User: The target is a sulfotransferase family 2 domain-containing protein from Ascidiaceihabitans sp.

Target sequence: MDKAFRFSVVRNPVERAASSFHFICFTQKKSLPQFYADRVRMNVLGFDWDNDPYTQIGFSKFLHYVEQEATMVRTAGRLADPHFRPQAMNMSLELLDPHLVFRVDDLAEGLDTLAHNLGRPAVAQETSKARLNAQPERQTYTAEMALIERVYADDFEIYESASLQLRKDWTIPNRAL

Starting minibinder: MKLEDFKEVIDDKLGRVFLVDKNGEVYPLVPESEAEPYKKFIITPIEVDGKKRVLVKLEPKED

Co-folded model of the target and the binder:
């Protein structure tokens, strides 16, 4: 039997939503090819790329775009981009069924839990002190909480239930056989 | 990608499921129905729990 250990790491959906919006705005500011199709579709839906980046109104329009993309897979034959679609859609629990789902805030402990369950030495602690991409909230988007909660509803439950305890049985490989 | 290097890219990978092999190599695990965007990579199908088929191990294809 193939006993592949599976895991996922999740972020607070409020923090992730803001970070994702800033990221797609950054890709437009730098004329990057990443998210070009998404930027075109956002424009078709009324996102004003001259005035809306990094604004509260722009964030609301972005969240409506994400909501629409999360429902389009059947009719349009495309998947919303994994960077800003709900984490629940990335996870596909019924198909992928991870043994461990932990919060990015617990990254050091989570990586040690992984190493333990793989029968491997602990991961280096230097980088567990700070994530390379950890960003403090730099810009707030007040009055958007109801929309975030609607768009990312499943992610709140996933985040709240995330822990360092395994979700299902696992036998740690015996390295000394 | 090695498990010790995973922390450098985690914010790009949130919510995704990964498989870790016995050598500490980390592979993205995607449902077969989501594999089309990855057609420029070598995709190695695996089974989870002996009854499901998922895709894992994205490697660049040779030119």
């Amino acid at each position: 039997m193939d006993k592949a250990f599976r895991f996922s790491v999740v972020r607070n959906p409020v923090e992730r939503a803001a970070s994702s919006f800033h990221f797609i705005c950054f890709t437009q500011k730098k004329s990057l090819p990443q998210f070009y199709a998404d930027r075109v579709r956002m424009n078709v839906l009324g996102f004003d790329w001259d005035n809306d980046p990094y604004t509260q109104i722009g964030f609301s329009k972005f969240l409506h775009y994400v909501e629409q993309e999360a429902t389009m897979v059947r009719t349009a034959g495309r998947l919303a981009d994994p960077h800003f679609r709900p984490q629940a859609m990335n996870m596909s629990l019924e198909l992928l069924d991870p043994h461990l789902v932990f919060r990015v805030d617990d990254l050091a402990e989570g990586l040690d839990t992984l190493a333990h369950n793989l029968g491997r030495p602990a991961v280096a602690q230097e980088t567990s002190k700070a994530r390379l991409n950890a960003q403090p909230e730099r810009q707030t988007y007040t009055a958007e909480m109801a929309l975030i909660e609607r768009v990312y509803a499943d992610d709140f439950e996933i985040y709240e239930s995330a822990s360092l305890q395994l979700r299902k049985d696992w036998t740690i490989p015996n390295r000394a056989l | 990608m090695k498990l010790e290097d995973f922390k450098e890219v985690i914010d790009d990978k949130l919510g995704r499921v990964f498989l870790v092999d016995k050598n500490g190599e980390v592979y993205p695990l995607v449902p077969e129905s989501e594999a089309e965007p990855y057609k420029k990579f070598i995709i190695t199908p695996i089974e989870v729990d002996g009854k499901k088929r998922v895709l894992v191990k994205l490697e660049p294809k040779e030119d």

Every structure and binding effect discussed here is a computed prediction, not a measurement.

What does E4Y/I10M/L29K/E34D do to the binder?

Advisor: It underperforms badly in silico against the starting design, which remains the reference, the best design so far. Originally, binder I10 rests on target V9 and V104, L29 on target R6 and L96, and E34 forms a salt bridge with target R85. The candidate has no reliable bound structure. Lysine beside an arginine could be repelled, and the shorter aspartate might miss R85, but neither is tested alone.

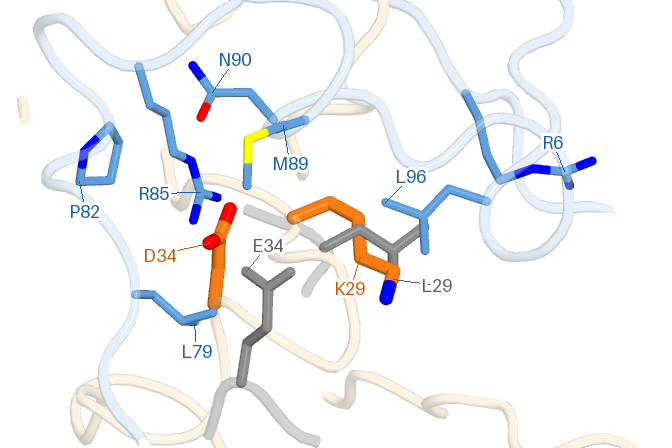
E34D and L29K overlaid on the earlier pose near target R6, R85 and L96, with old side chains gray, new ones orange and target residues blue. Throughout, dashed lines are the polar contacts of just the one model drawn; the text goes by what most predictions agree on, which may be fewer bonds.

User: How does F6R/D11S/G15S/F18K fare?

Advisor: It is predicted to bind far more weakly, and no convincing placement emerges. In the reference, binder F6 and F18 both lie against target F7, D11 pairs with target R11 and R131, and G15 makes backbone hydrogen bonds with target S8, V9 and M91. Putting charges around an aromatic ring while removing salt bridges is plausibly costly.

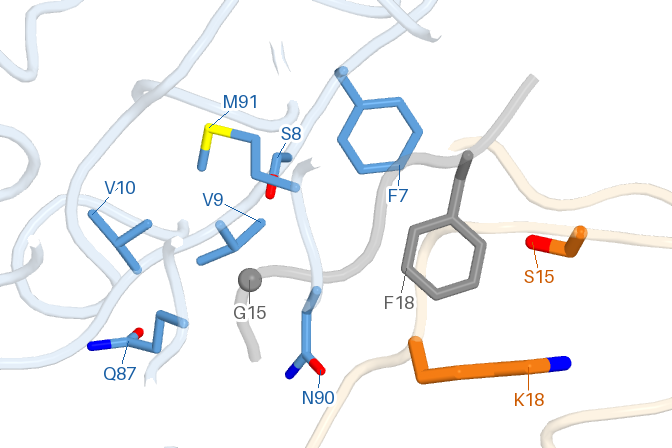
G15S and F18K overlaid on the earlier pose near target F7, S8, V9 and M91.

User: And K7Q/E8I/D12K/I42T?

Advisor: The calculation strongly disfavors it, leaving the binding mode unresolved. Binder K7 originally contacts target T127, E8 meets target L132, and D12 grazes target F23 and H83, while I42 has no lasting partner. These modest contacts do not explain so large a loss.

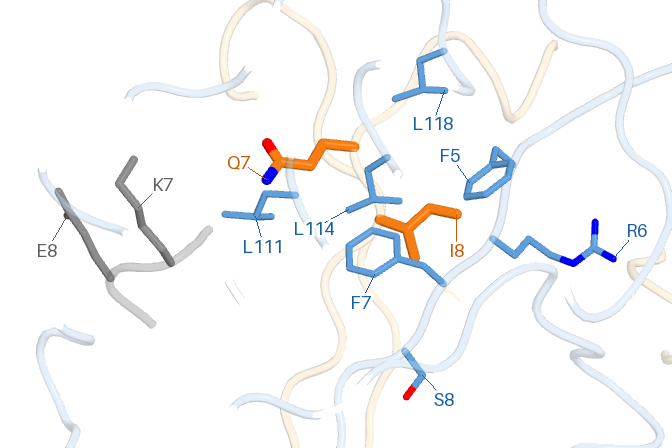
K7Q and E8I overlaid on the earlier pose near target F7, L111 and L114.

User: What about K7A/D11I/R16G/F18G?

Advisor: This is expected to reduce affinity sharply, and the model cannot place it reliably. The mutations remove side chains that meet target T127, R11, R131, P82, N90 and F7. Glycines at binder positions 16 and 18 may also loosen a backbone that hydrogen-bonds to target S8 and F7.

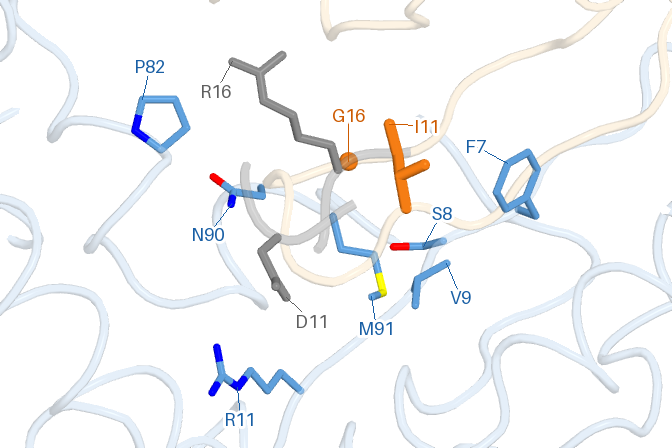
D11I and R16G overlaid on the earlier pose near target S8, R11, P82 and N90.

User: What happens with R16L/V20I?

Advisor: Predicted binding is about the same, so the reference stays. Binder L16 loses the contact with target P82 but keeps N90 and the backbone bond to S8. In the first strand, I20 preserves valine's backbone pairing with target F5 and its packing against F7 and L118. Both are branched, nonpolar side chains suited to a strand.

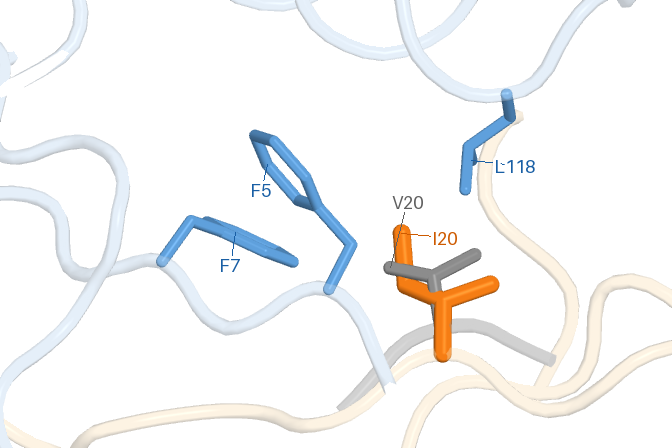
V20I beside target F5, F7 and L118.

User: Does E8D/I10M/L19V/K22E change anything?

Advisor: It performs much like the reference in silico and is not kept. Binder D8 lets go of target L132, M10 leaves target V9 and V104, and E22 only brushes target R120, where K22 made a backbone bond. Meanwhile, V19 adds target R6 to its A4 contact, and binder V9 reaches target L107. The lost contacts seem dispensable or compensated.

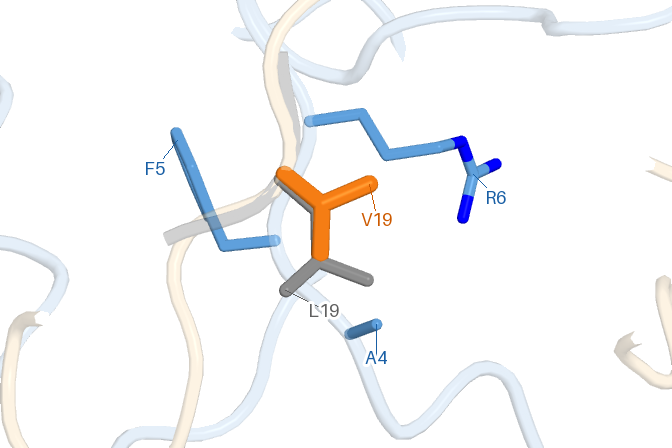
L19V beside target A4, F5 and R6.

User: How about F6L/I10T/D11L/F18V?

Advisor: It is predicted to diminish binding greatly and yields no dependable complex. Both mutated phenylalanines originally meet target F7, I10 meets target V9 and V104, and D11 pairs with target arginines. Smaller side chains may cover the nonpolar surface poorly, and leucine cannot form salt bridges, though the individual effects are unknown.

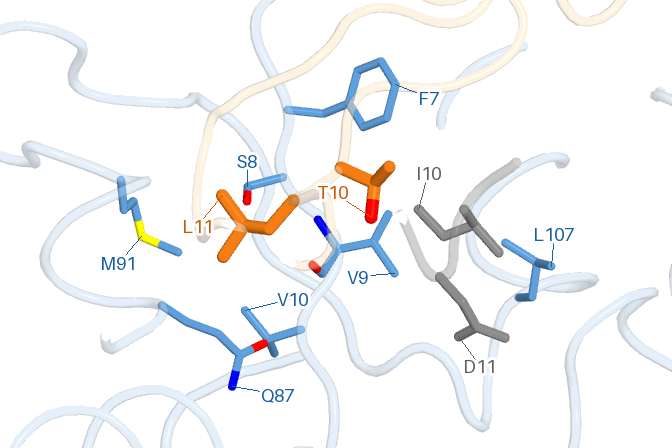
D11L and I10T overlaid on the earlier pose near target V9, V10 and L107.

User: What comes of E8D/N23D/V48I/R53F?

Advisor: It outperforms the reference in silico and replaces it, carrying all four mutations forward. Binder R53, in the fourth strand, had no stable contact, whereas F53 lies against target L95 and L96. Neighboring binder K51 also reaches L95. I48 moves from target R6 to M1, D23 keeps the backbone bond to target R120, and D8 loses target L132. Covering the leucines with an aromatic ring is an attractive explanation, but that mutation is not isolated.

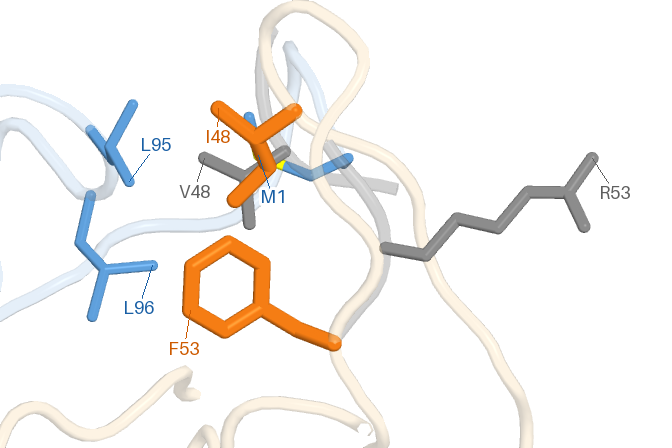
V48I and R53F near target M1, L95 and L96, with the old binder overlaid on the new pose.

User: What does L29V/I42T do?

Advisor: It is predicted to bind more tightly and becomes the reference. In the second strand, binder V29 keeps target L96 but drops R6, while position 42 stays off the interface. The loop rearranges: binder D11 hydrogen-bonds to target H83, D12 meets target R11, and L14 leaves target V9, R11 and V104. Valine may suit the strand better, though either mutation could be responsible.

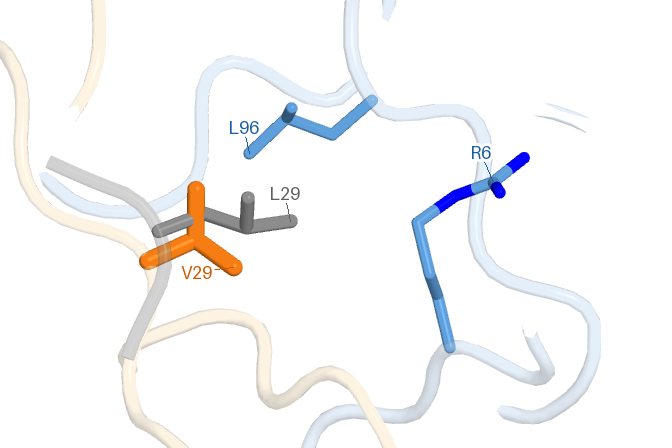
L29V beside target R6 and L96.

User: And R16S/V20N?

Advisor: This one is disfavored by the calculation, and the binder shifts position. Binder S16 escapes arginine's proximity to the like-charged target R85, but loses N90. N20 keeps its backbone pairing with target F5 and its L118 contact, yet loses F7. Since L16/I20 was tolerated, small or polar replacements may simply pack less well here.

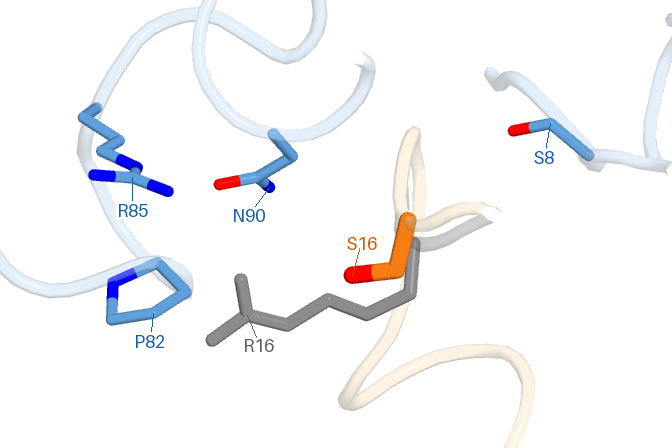
R16S near target S8, P82, R85 and N90.

User: How does L3M/L14I compare?

Advisor: It is expected to reduce affinity. In the first helix, binder M3 keeps target L114 and A115 and trades V123 for L118. I14 moves from target P82, H83 and N90 to V9, V10, R11 and V104, while binder D11 and D12 lose their links to target H83 and R11. With gains and losses mixed, the contacts give no clear cause.

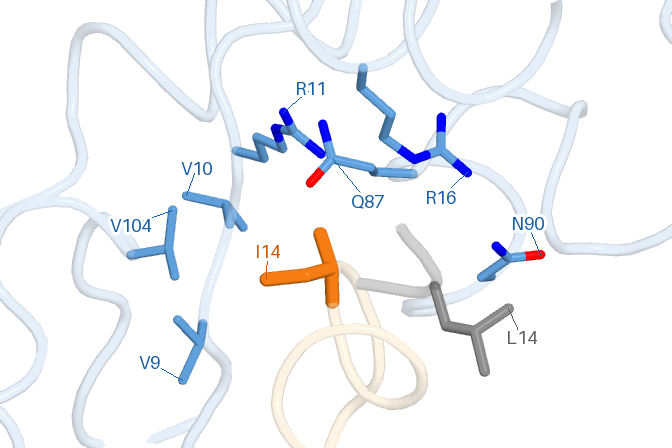
L14I near target V9, V10, R11 and V104.

User: What about D8G/E34F?

Advisor: It is predicted to bind much more weakly. Binder F34 still touches target L79 and R85, but cannot reproduce glutamate's salt bridge with R85, a plausible source of the loss. Position 8 has no lasting target contact either way, although glycine could make its loop more flexible.

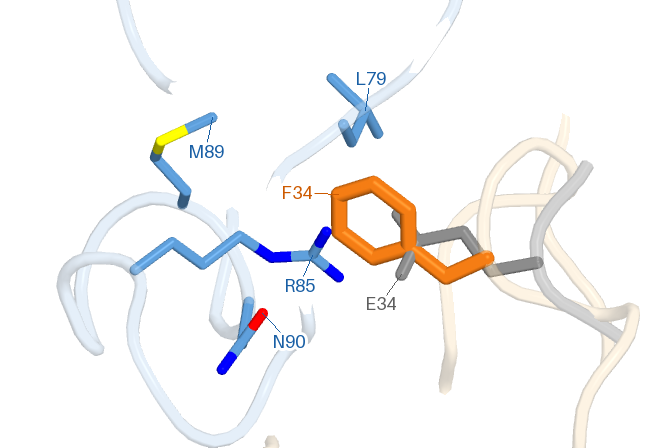
E34F beside target L79 and R85.

User: What is the effect of V9T/Y38F?

Advisor: The pair is predicted to boost binding, and both mutations enter the reference. Neither position, in the binder's loop and second helix respectively, holds a steady target contact before or after. Elsewhere, binder I10 gains target L107 and L14 returns to target V9 and R11, while D11 and D12 release target H83 and R11. Any benefit is presumably indirect, perhaps through the binder's own shape.

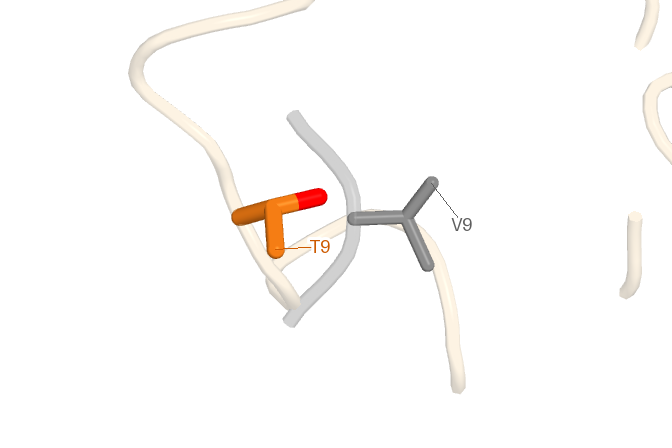
V9T, with no target residue close enough to be drawn.

User: And I48V/L55R?

Advisor: It underperforms the reference in silico. Binder I48 only skims target L95 and L96, whereas V48 settles against L95. L55 grazes target M1, and R55 has no stable partner. These changes do not explain the decline, although arginine might disturb the binder's own strand packing.

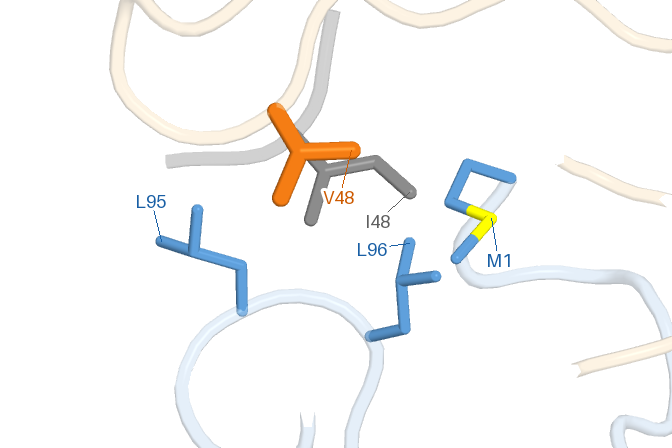
I48V near target M1, L95 and L96.

User: How does F18L/D21I do?

Advisor: The calculation disfavors it heavily. Binder L18 retains both backbone pairing and side-chain contact with target F7, and I21 sits more firmly on target M1 than aspartate did. However, binder L3 loses target A115 and V17 loses target P98. Leucine may fit F7 less well, or D21 may support the binder's fold, but the contacts cannot decide.

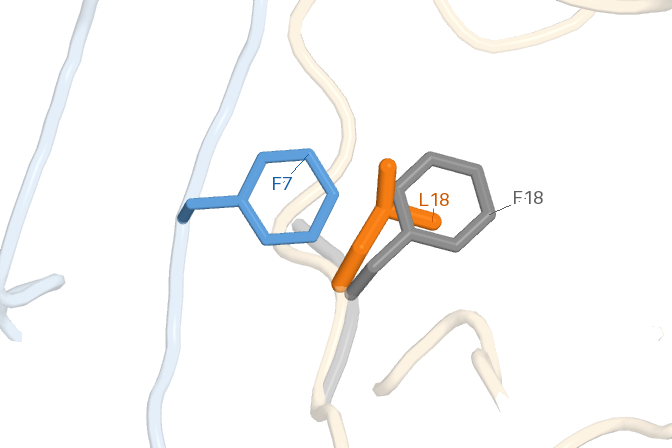
F18L beside target F7.

User: What about F18M/P31D?

Advisor: Expected affinity is essentially unchanged, and the reference stands. Binder M18 keeps phenylalanine's backbone bonding and packing with target F7, while D31 gives up only a glancing contact with target S92. Position 18 therefore seems not to require a ring, perhaps because long, flexible methionine can cover similar surface.

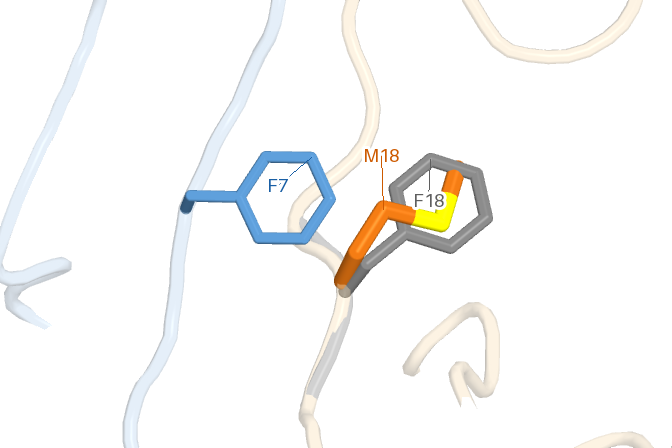
F18M beside target F7.

User: What happens with L14F/D23I/K51L/F53V?

Advisor: It is expected to reduce affinity substantially. Binder F14 loses target V9 but adds V10, R16, Q87 and a backbone bond to N90. I23 keeps the backbone bond to target R120, and L51 stays on target L95. V53, however, only grazes target L96, where phenylalanine covered S92, L95 and L96. Uncovering that patch could contribute, and the extra loop contacts do not rescue the candidate.

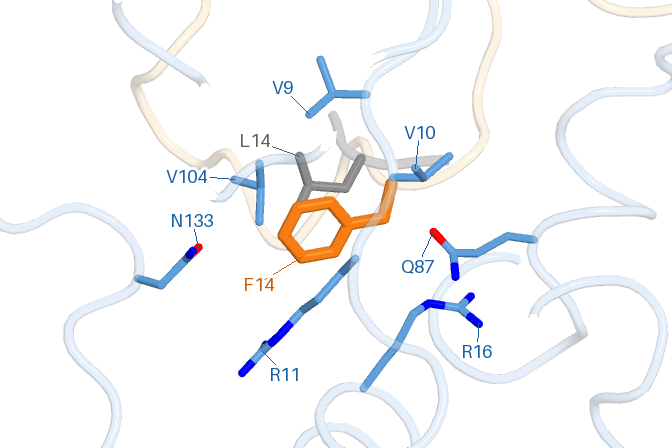
L14F near target V9, V10, R11, R16, Q87 and V104.

User: And F6Y/P31K?

Advisor: The calculation rates it about level with the reference, which is retained. Binder Y6 lies against target F7 and V9 just as phenylalanine does, suggesting room for a hydroxyl. K31, like proline, barely reaches target S92. With aspartate also tolerated, position 31 appears permissive.

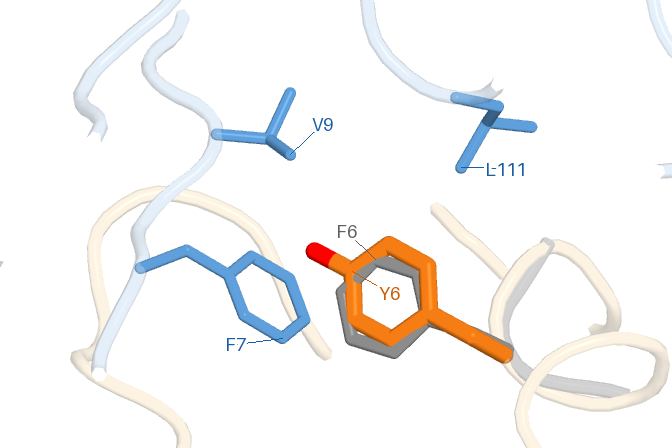
F6Y beside target F7, V9 and L111.

User: How does R16S/F53W fare?

Advisor: It is predicted to diminish binding severely. Binder S16 keeps the backbone bond to target S8, but W53 contacts only target L96, losing S92 and L95. Binder V17 also loses target P98. Tryptophan may be too bulky for this patch, although R16S appeared in another weakened candidate and could share the blame.

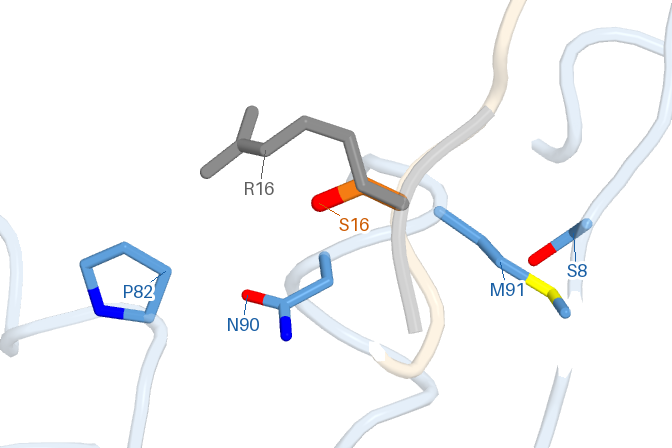
R16S near target S8, P82, N90 and M91.

User: Which design comes out best overall?

Advisor: The reference carrying E8D/V9T/N23D/L29V/Y38F/I42T/V48I/R53F. It far outperforms the starting design in silico, and its interface is modeled with confidence.

Its sequence is: MKLEDFKDTIDDKLGRVFLVDKDGEVYPVVPESEAEPFKKFTITPIEIDGKKFVLVKLEPKED

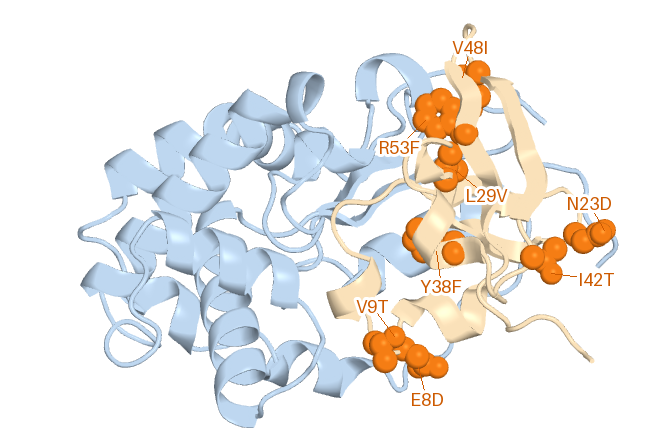
The final complex, with the target pale blue, the binder pale orange and side chains that differ from the start as orange spheres.

User: What does this target want from a binder?

Advisor: The predictions favor a backbone that pairs with the target's strand, surrounded by nonpolar packing. Binder G15, R16, F18 and V20 hydrogen-bond through their backbones to target V9, S8, F7 and F5, respectively. Around target F7, they favor phenylalanine or tyrosine at binder position 6, phenylalanine or methionine at 18, and valine or isoleucine at 20, with V26 alongside. Binder L3 covers target L114 and A115, and L14 meets target V9 and V104.

The patch around target L95 and L96 is best served in these models by binder V17, V29 and F53. An acidic E34 supplies the salt bridge to target R85. Position 16 tolerates leucine, and 31 accepts either charge.

The predictions argue against small or charged replacements around target F7, serine or glycine at binder position 16, valine or tryptophan at 53, and losing E34. Because the mutations come in groups, these preferences remain inferences.